# Substitutions in a minibinder against an EthD domain

The target is an EthD domain-containing protein from Leotiomycetes.

Target sequence: MSFKVTVMYPNKLDTVFNMEHYLSNHMPLAEKIWGPLGLLNWELVEVVAGVDGKQSTFSVVNILTWNDGASYSAALKADDAARIFEDLPLVCNHEPIFVAGNVVARG

Starting minibinder: NDGLTPDERLEKILLVMRAGIMLKQLVQEMEGDPSVSRADAERELKIRLKREGLTDAEIDEIWEKLEPYMAQIEANVAAARARRQ

In silico complex, binder last:
Amino acid sequence: MSFKVTVMYPNKLDTVFNMEHYLSNHMPLAEKIWGPLGLLNWELVEVVAGVDGKQSTFSVVNILTWNDGASYSAALKADDAARIFEDLPLVCNHEPIFVAGNVVARG
Amino acid sequence: NDGLTPDERLEKILLVMRAGIMLKQLVQEMEGDPSVSRADAERELKIRLKREGLTDAEIDEIWEKLEPYMAQIEANVAAARARRQ
Repeated sequence: MSFKVTVMYPNKLDTVFNMEHYLSNHMPLAEKIWGPLGLLNWELVEVVAGVDGKQSTFSVVNILTWNDGASYSAALKADDAARIFEDLPLVCNHEPIFVAGNVVARG
Repeated sequence: NDGLTPDERLEKILLVMRAGIMLKQLVQEMEGDPSVSRADAERELKIRLKREGLTDAEIDEIWEKLEPYMAQIEANVAAARARRQ
């Protein structure tokens, strides 16, 4: 089974998320560096609301699929990985939350 | 050799990321104030990092990684402001 990394950008009143930069620069950079190292695909979700219809805690969620956890761990150690993280200030003015884990079941 | 474990190296990379986000926030706060310069943003960033417990050497290293992005950060902030009105 694959390994998932979910990146969640805060939905604060002053949050500015640069979607143009994300799609045109950040994700192509991530694909270039991490694609050869096991990043299989990503799905970008623009959040519309929480389940209760109220404002969500997160505004943008990116779901990254990796070949496996070992590939992900090695990719974080690549010399060029720093460039991906150093680009994040150009994406959002708030720090995203990252969670990573194994897919243990599917419906 | 720096003696960093993989986790420690990643922690350092994420610290640079957090500092860069802080720098972007400072540029946003200073936008539209002609009395505030790039040097003011740099100085304020370094003060904030020092308050978080970083040494002068650590702060200098972080700034070396961020300084090349300063023009891009300024352009990014200006473009975002233009879209919002």

Every structure and binding effect here is a model's presumably reasonable guess, and none was measured.

## The rim and the middle of helix 1

The first round tried R83A in the binder's helix 3, where Arg83 only grazed the target's Glu20. The substitution was predicted to be harmless. Ala83 made no steady contact, so the arginine had probably contributed little. The starting sequence remained the working design.

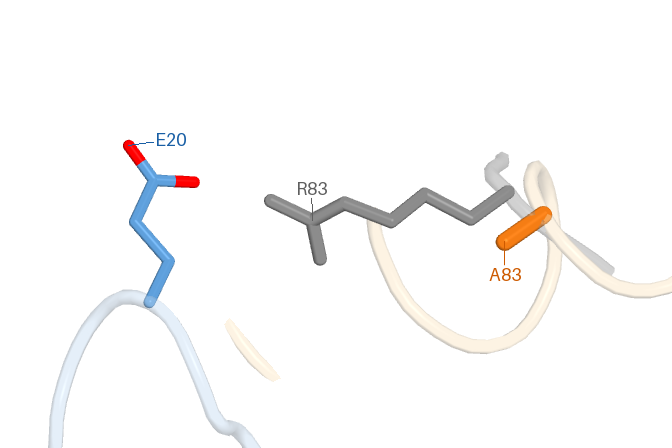
R83A beside target Glu20, with the old side chain gray, the new one orange and target residues blue. Here and below, any dashes link polar atoms that lie close in one sampled model; a bond that most other predictions lack is treated as absent in the text.

Round 2 tested K24I in helix 1. Lys24 hydrogen-bonded to the backbone of target Pro89 and lay against Cys92 and Asn93. Isoleucine was predicted to be tolerated but was not adopted. It touched only Asn93. Elsewhere, binder Ala80 reached target Val16, while binder Ile21 and Asn76 lost their packing on target Asn93 and Leu90, respectively. The lysine's hydrogen bond seemed dispensable.

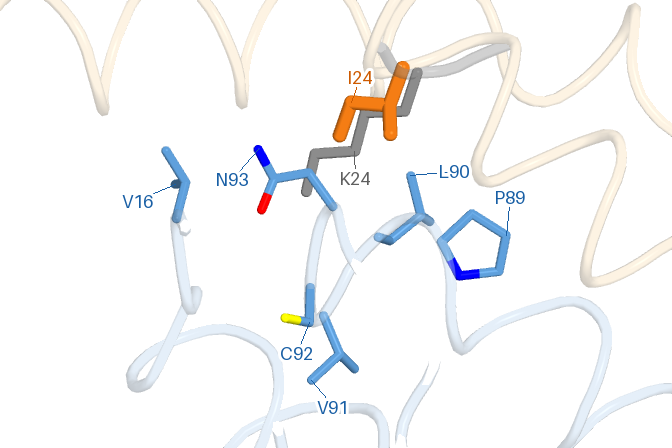
K24I with target Val16, Pro89, Leu90, Val91, Cys92 and Asn93.

Next came G20M, at a helix 1 glycine that just brushed target Pro89. It was predicted to be very damaging and was dropped. Met20 did pack against target Glu86 and Pro89, but a bulky side chain here may keep the helix from seating closely.

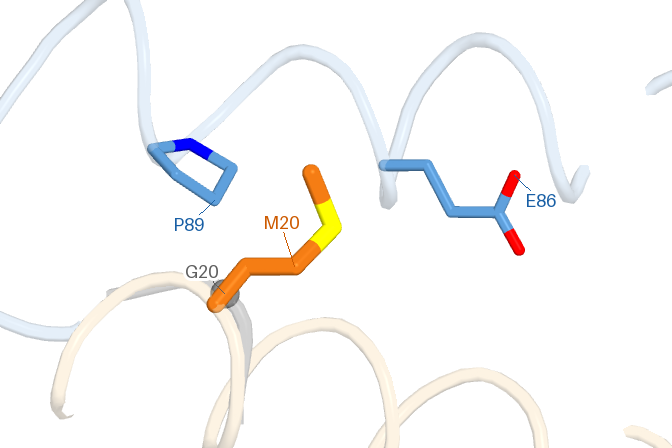
G20M with target Glu86 and Pro89.

## Around target Glu86 and Leu90

Round 4 combined V16E/Q72H. Binder Val16, in helix 1, rested on target Glu86, and Gln72, in helix 3, on target Leu90. The pair was far inferior by the score and was discarded. His72 still met Leu90, whereas Glu16 put a negative charge beside Glu86. Repulsion is the likelier cause, though neither substitution was tested alone.

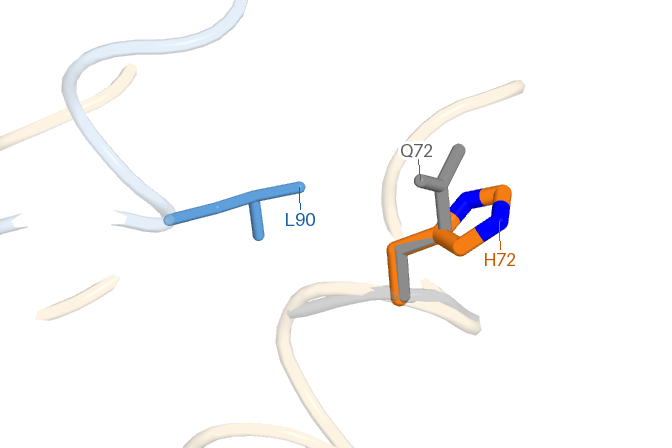
Q72H with target Leu90.

Y69E, in round 5, replaced a helix 3 tyrosine that packed against target Glu86. This was predicted to be harmful, so the tyrosine stayed. Glu69 lost that packing and barely reached target Leu90. Removing the ring's broad surface probably cost something, and an acid may also be unwelcome here.

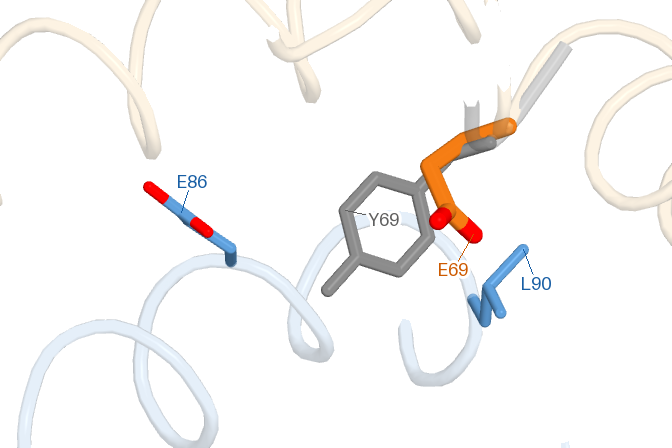
Y69E with target Glu86 and Leu90.

Round 6 made two substitutions in helix 3, E64A/I73M. Glu64 had no steady target contact, and Ile73 leaned on target Leu90. Together they were predicted to be advantageous, and the variant became the working design. Ala64 stayed clear of the target, Met73 packed on target Pro89, and binder Asn76 came away from Leu90. Flexible methionine may fit this nonpolar patch better than branched isoleucine, but alanine also favors helices, and the credit cannot be divided.

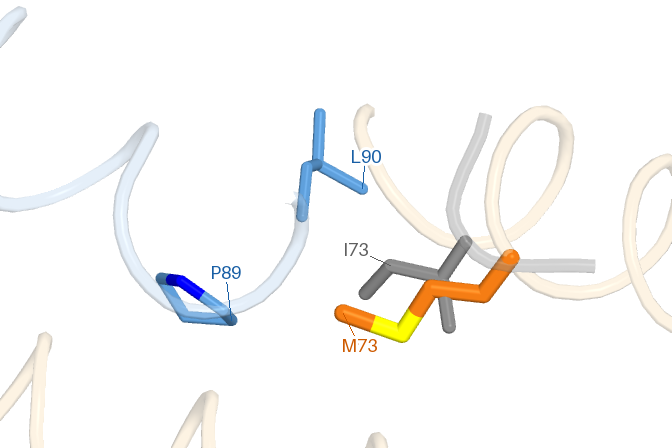
I73M with target Pro89 and Leu90.

## Helix 1 along target Phe85 and its charged flanks

In round 7, I13A shortened a binder side chain that sat on target Ala82 and Phe85. By the score it was about level with the working design, which was retained. Ala13 touched both residues, while binder Leu10 also reached Phe85 and binder Lys65 formed a salt bridge with target Glu86. These additions may have offset the lost bulk.

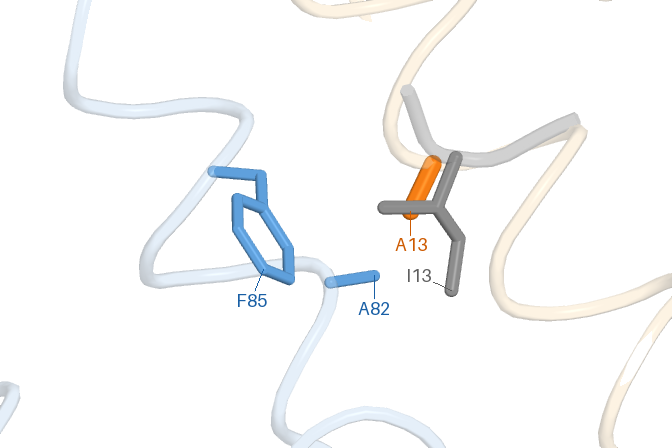
I13A with target Ala82 and Phe85.

Round 8 returned to that position with I13P/M17I. Alongside Ile13's contacts, binder Met17 lay across target Phe85, Leu88 and Glu95. The combination was predicted to be severely damaging and was rejected. The model could not place this binder reliably, so its contacts are unknown. Proline lacks the backbone NH a helix needs and may have distorted helix 1, though isoleucine may also have been a poor stand-in for methionine's reach.

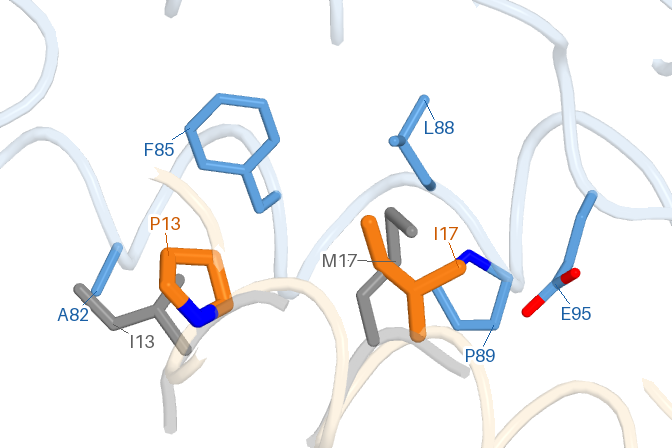
I13P/M17I with target Ala82, Phe85, Leu88, Pro89 and Glu95.

D7N/K65E followed in round 9. Asp7, in helix 1, formed a salt bridge with target Lys77, and Lys65, in helix 3, lightly touched target Glu86. The variant came out far inferior by the score and was set aside. Asn7 kept a hydrogen bond to Lys77 without the charge pairing, and Glu65 brought a like charge near Glu86. Either could explain the result, although the latter echoed round 4.

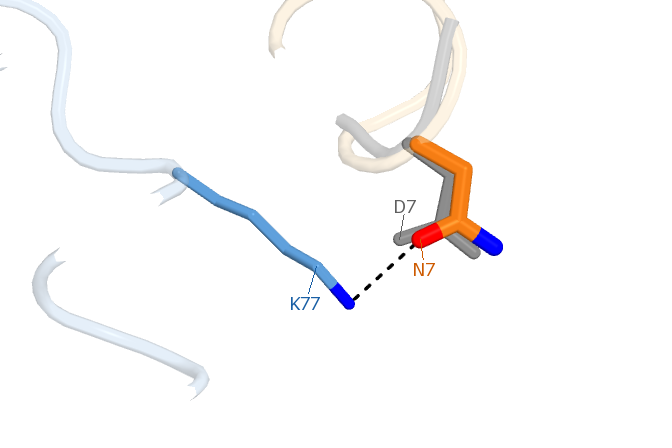
D7N with target Lys77.

Round 10 paired R18L/Y69F. Arg18, in helix 1, packed on target Glu95 and formed a salt bridge with it, while binder Tyr69 now both packed on and hydrogen-bonded to target Glu86. The pair was predicted to be very harmful and was not kept. No trustworthy binding pose emerged. Leucine cannot form the salt bridge, nor phenylalanine the hydrogen bond, and this round alone could not say which mattered.

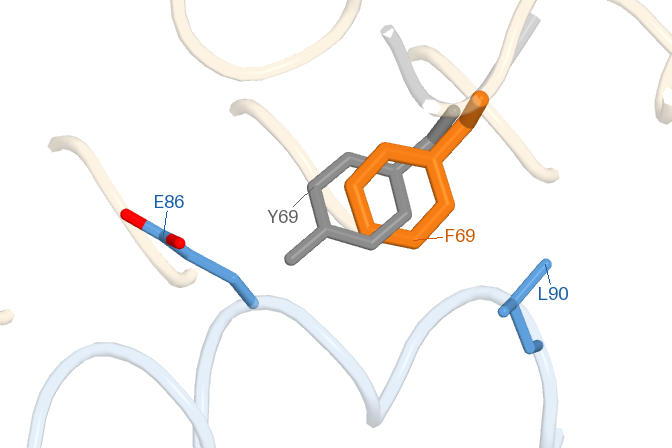
Y69F with target Glu86 and Leu90, the variant laid onto the earlier design's pose.

Round 11 tried D7E by itself, lengthening the binder acid that paired with target Lys77. It was predicted to be tolerated, and Asp7 stayed. Glu7 formed the same salt bridge, suggesting that the flexible lysine can accommodate either length.

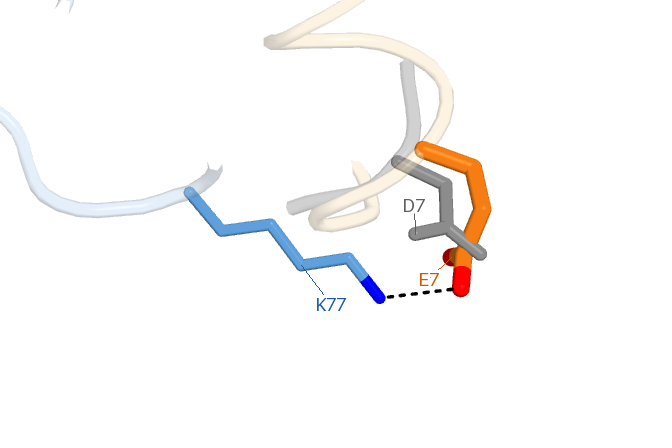
D7E with target Lys77.

Round 12 altered two well-separated spots on helix 1 with L14E/Q28F. Leu14 packed on target Phe85, and Gln28 lay against target Asn93 and hydrogen-bonded to it. The model predicted this pair to be damaging, and it was dropped. Glu14 had no steady contact, and Phe28 turned to target Asp14 and Val16.

Binder Lys24 gained a hydrogen bond to target Asn18, and binder Gln25 bonded to target Asp14 and Asn93 while losing its bond to the latter's backbone. The Arg18 salt bridge to target Glu95 disappeared, as did Tyr69's packing on target Glu86. The binder seems to have shifted, with its new contacts failing to repay the losses. Either substitution could have been responsible.

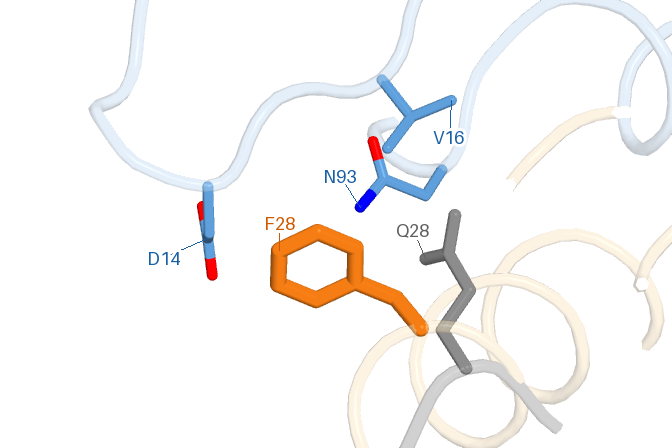
Q28F with target Asp14, Val16 and Asn93.

## Helix 3 at target Leu90, and positions off the interface

Round 13 tested N76Q in helix 3, where Asn76 had no steady target contact in the working design. Glutamine was predicted to be helpful and was carried forward. Gln76 packed on target Leu90 and hydrogen-bonded to its backbone, as Asn76 had in the starting design. Binder Arg9 also regained a hydrogen bond to the backbone of target Lys77. The extra methylene probably gave the amide the reach it needed.

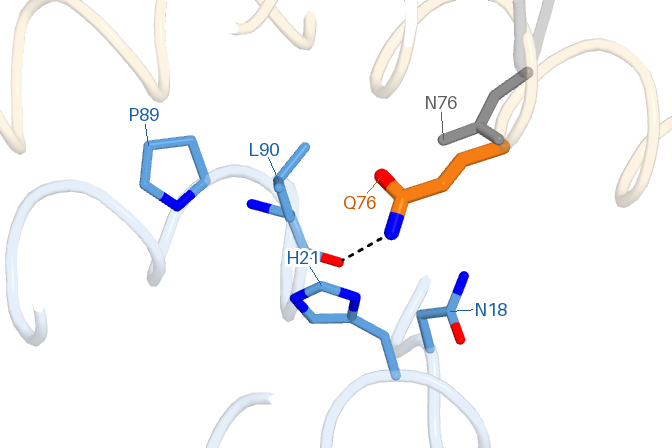
N76Q with target Asn18, His21, Pro89 and Leu90.

In round 14 the substitutions were R38D/Y69F. Arg38, in helix 2, had no steady target contact, and Tyr69 by now packed on target Glu86 and Leu90. The pair was predicted to be harmless but was not adopted. Asp38 stayed off the target and Phe69 kept both contacts, suggesting that the ring mattered more than the hydroxyl. Binder Arg9 lost its bonds to target Lys77 and Asp79 at no evident cost.

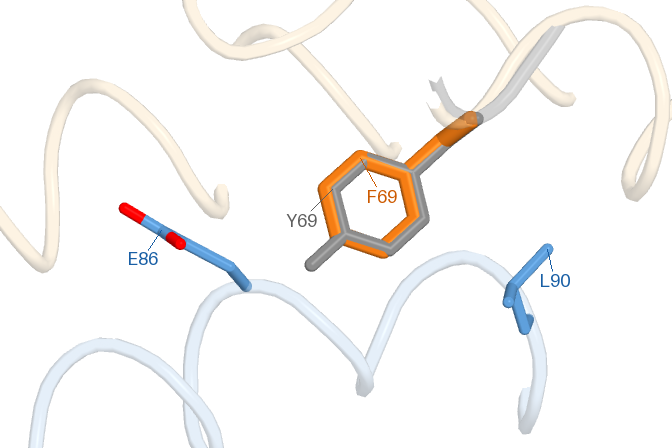
Y69F from round 14, with target Glu86 and Leu90.

Round 15 tried G32D/Y69F, joining a substitution at a binder loop glycine with no steady target contact to the same swap at Tyr69, which still rested on target Glu86 and Leu90. The variant was neither superior nor inferior by the score, and the working design stood. Asp32 made no steady contact and Phe69 packed only on Leu90, which apparently sufficed.

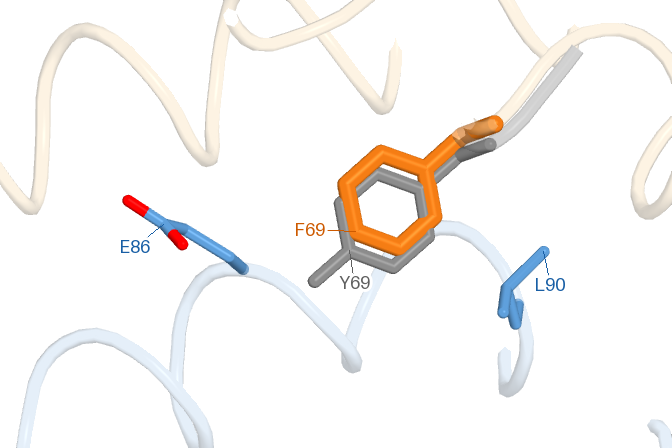
Y69F from round 15, with target Glu86 and Leu90.

V36A/Y69F came in round 16. Binder Val36 was another loop residue without a steady target contact, and Tyr69's partners were unchanged. This too was predicted to be tolerated and was not taken up. Ala36 stayed away from the target, Phe69 packed on target Glu86 and Leu90, and binder Arg9 again released target Lys77 and Asp79. The repeated tolerance of Y69F points to R18L as the main problem in round 10, although that round used an earlier working design.

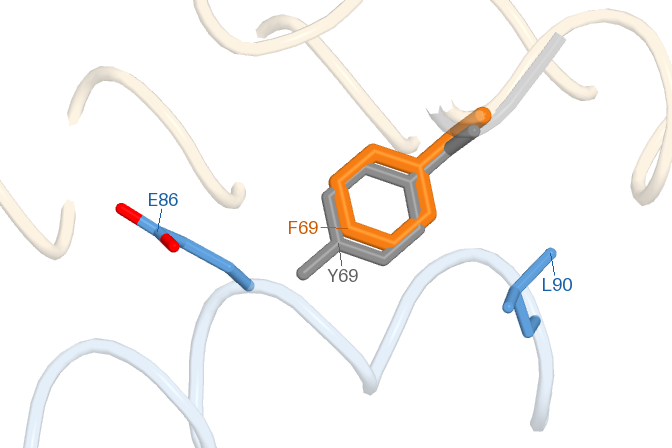
Y69F from round 16, with target Glu86 and Leu90.

## What this target wants from a binder

The best design overall carried E64A/I73M/N76Q and was far superior to the start by the score. Its interface was confidently predicted, with binder Met73 now resting on target Leu90.

Final minibinder: NDGLTPDERLEKILLVMRAGIMLKQLVQEMEGDPSVSRADAERELKIRLKREGLTDAEIDEIWAKLEPYMAQMEAQVAAARARRQ

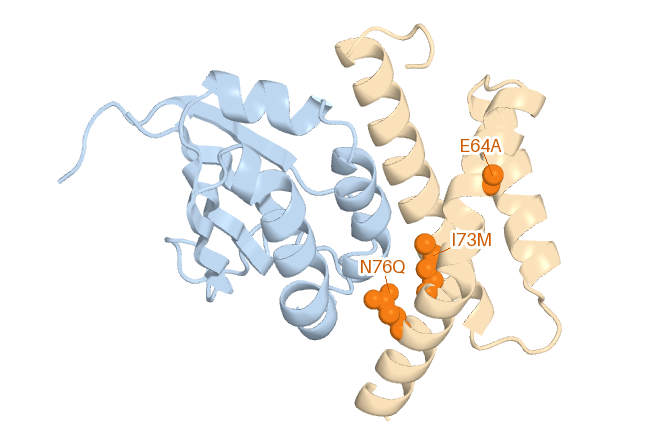
The whole final complex, with the target pale blue, the binder pale orange and side chains that differ from the start as orange spheres.

The predictions favor an unbroken helix 1 with a nonpolar face. Binder Leu10, Ile13, Leu14 and Met17 covered target Leu76, Ala82, Phe85 and Leu88, and binder Ile21 lay on target Pro89 and the loop from Asn93 to Glu95. Position 13 could shrink to alanine, and position 20 did best as glycine. Flanking this face, the predictions favor an acid at position 7 for target Lys77, arginine at 18 for target Glu95 and, more tentatively, glutamine at 28 for target Asn93.

On helix 3, they favor surrounding target Leu90 with an aromatic ring at position 69, probably methionine at 73, and glutamine at 76 to reach its backbone.

The predictions argue against bulk at binder position 20 and glutamate at 69. On evidence from paired substitutions only, they also discourage acids at 16 or 65 near target Glu86, an acid at 14 beside target Phe85, proline within helix 1, and giving up the salt bridge to target Glu95.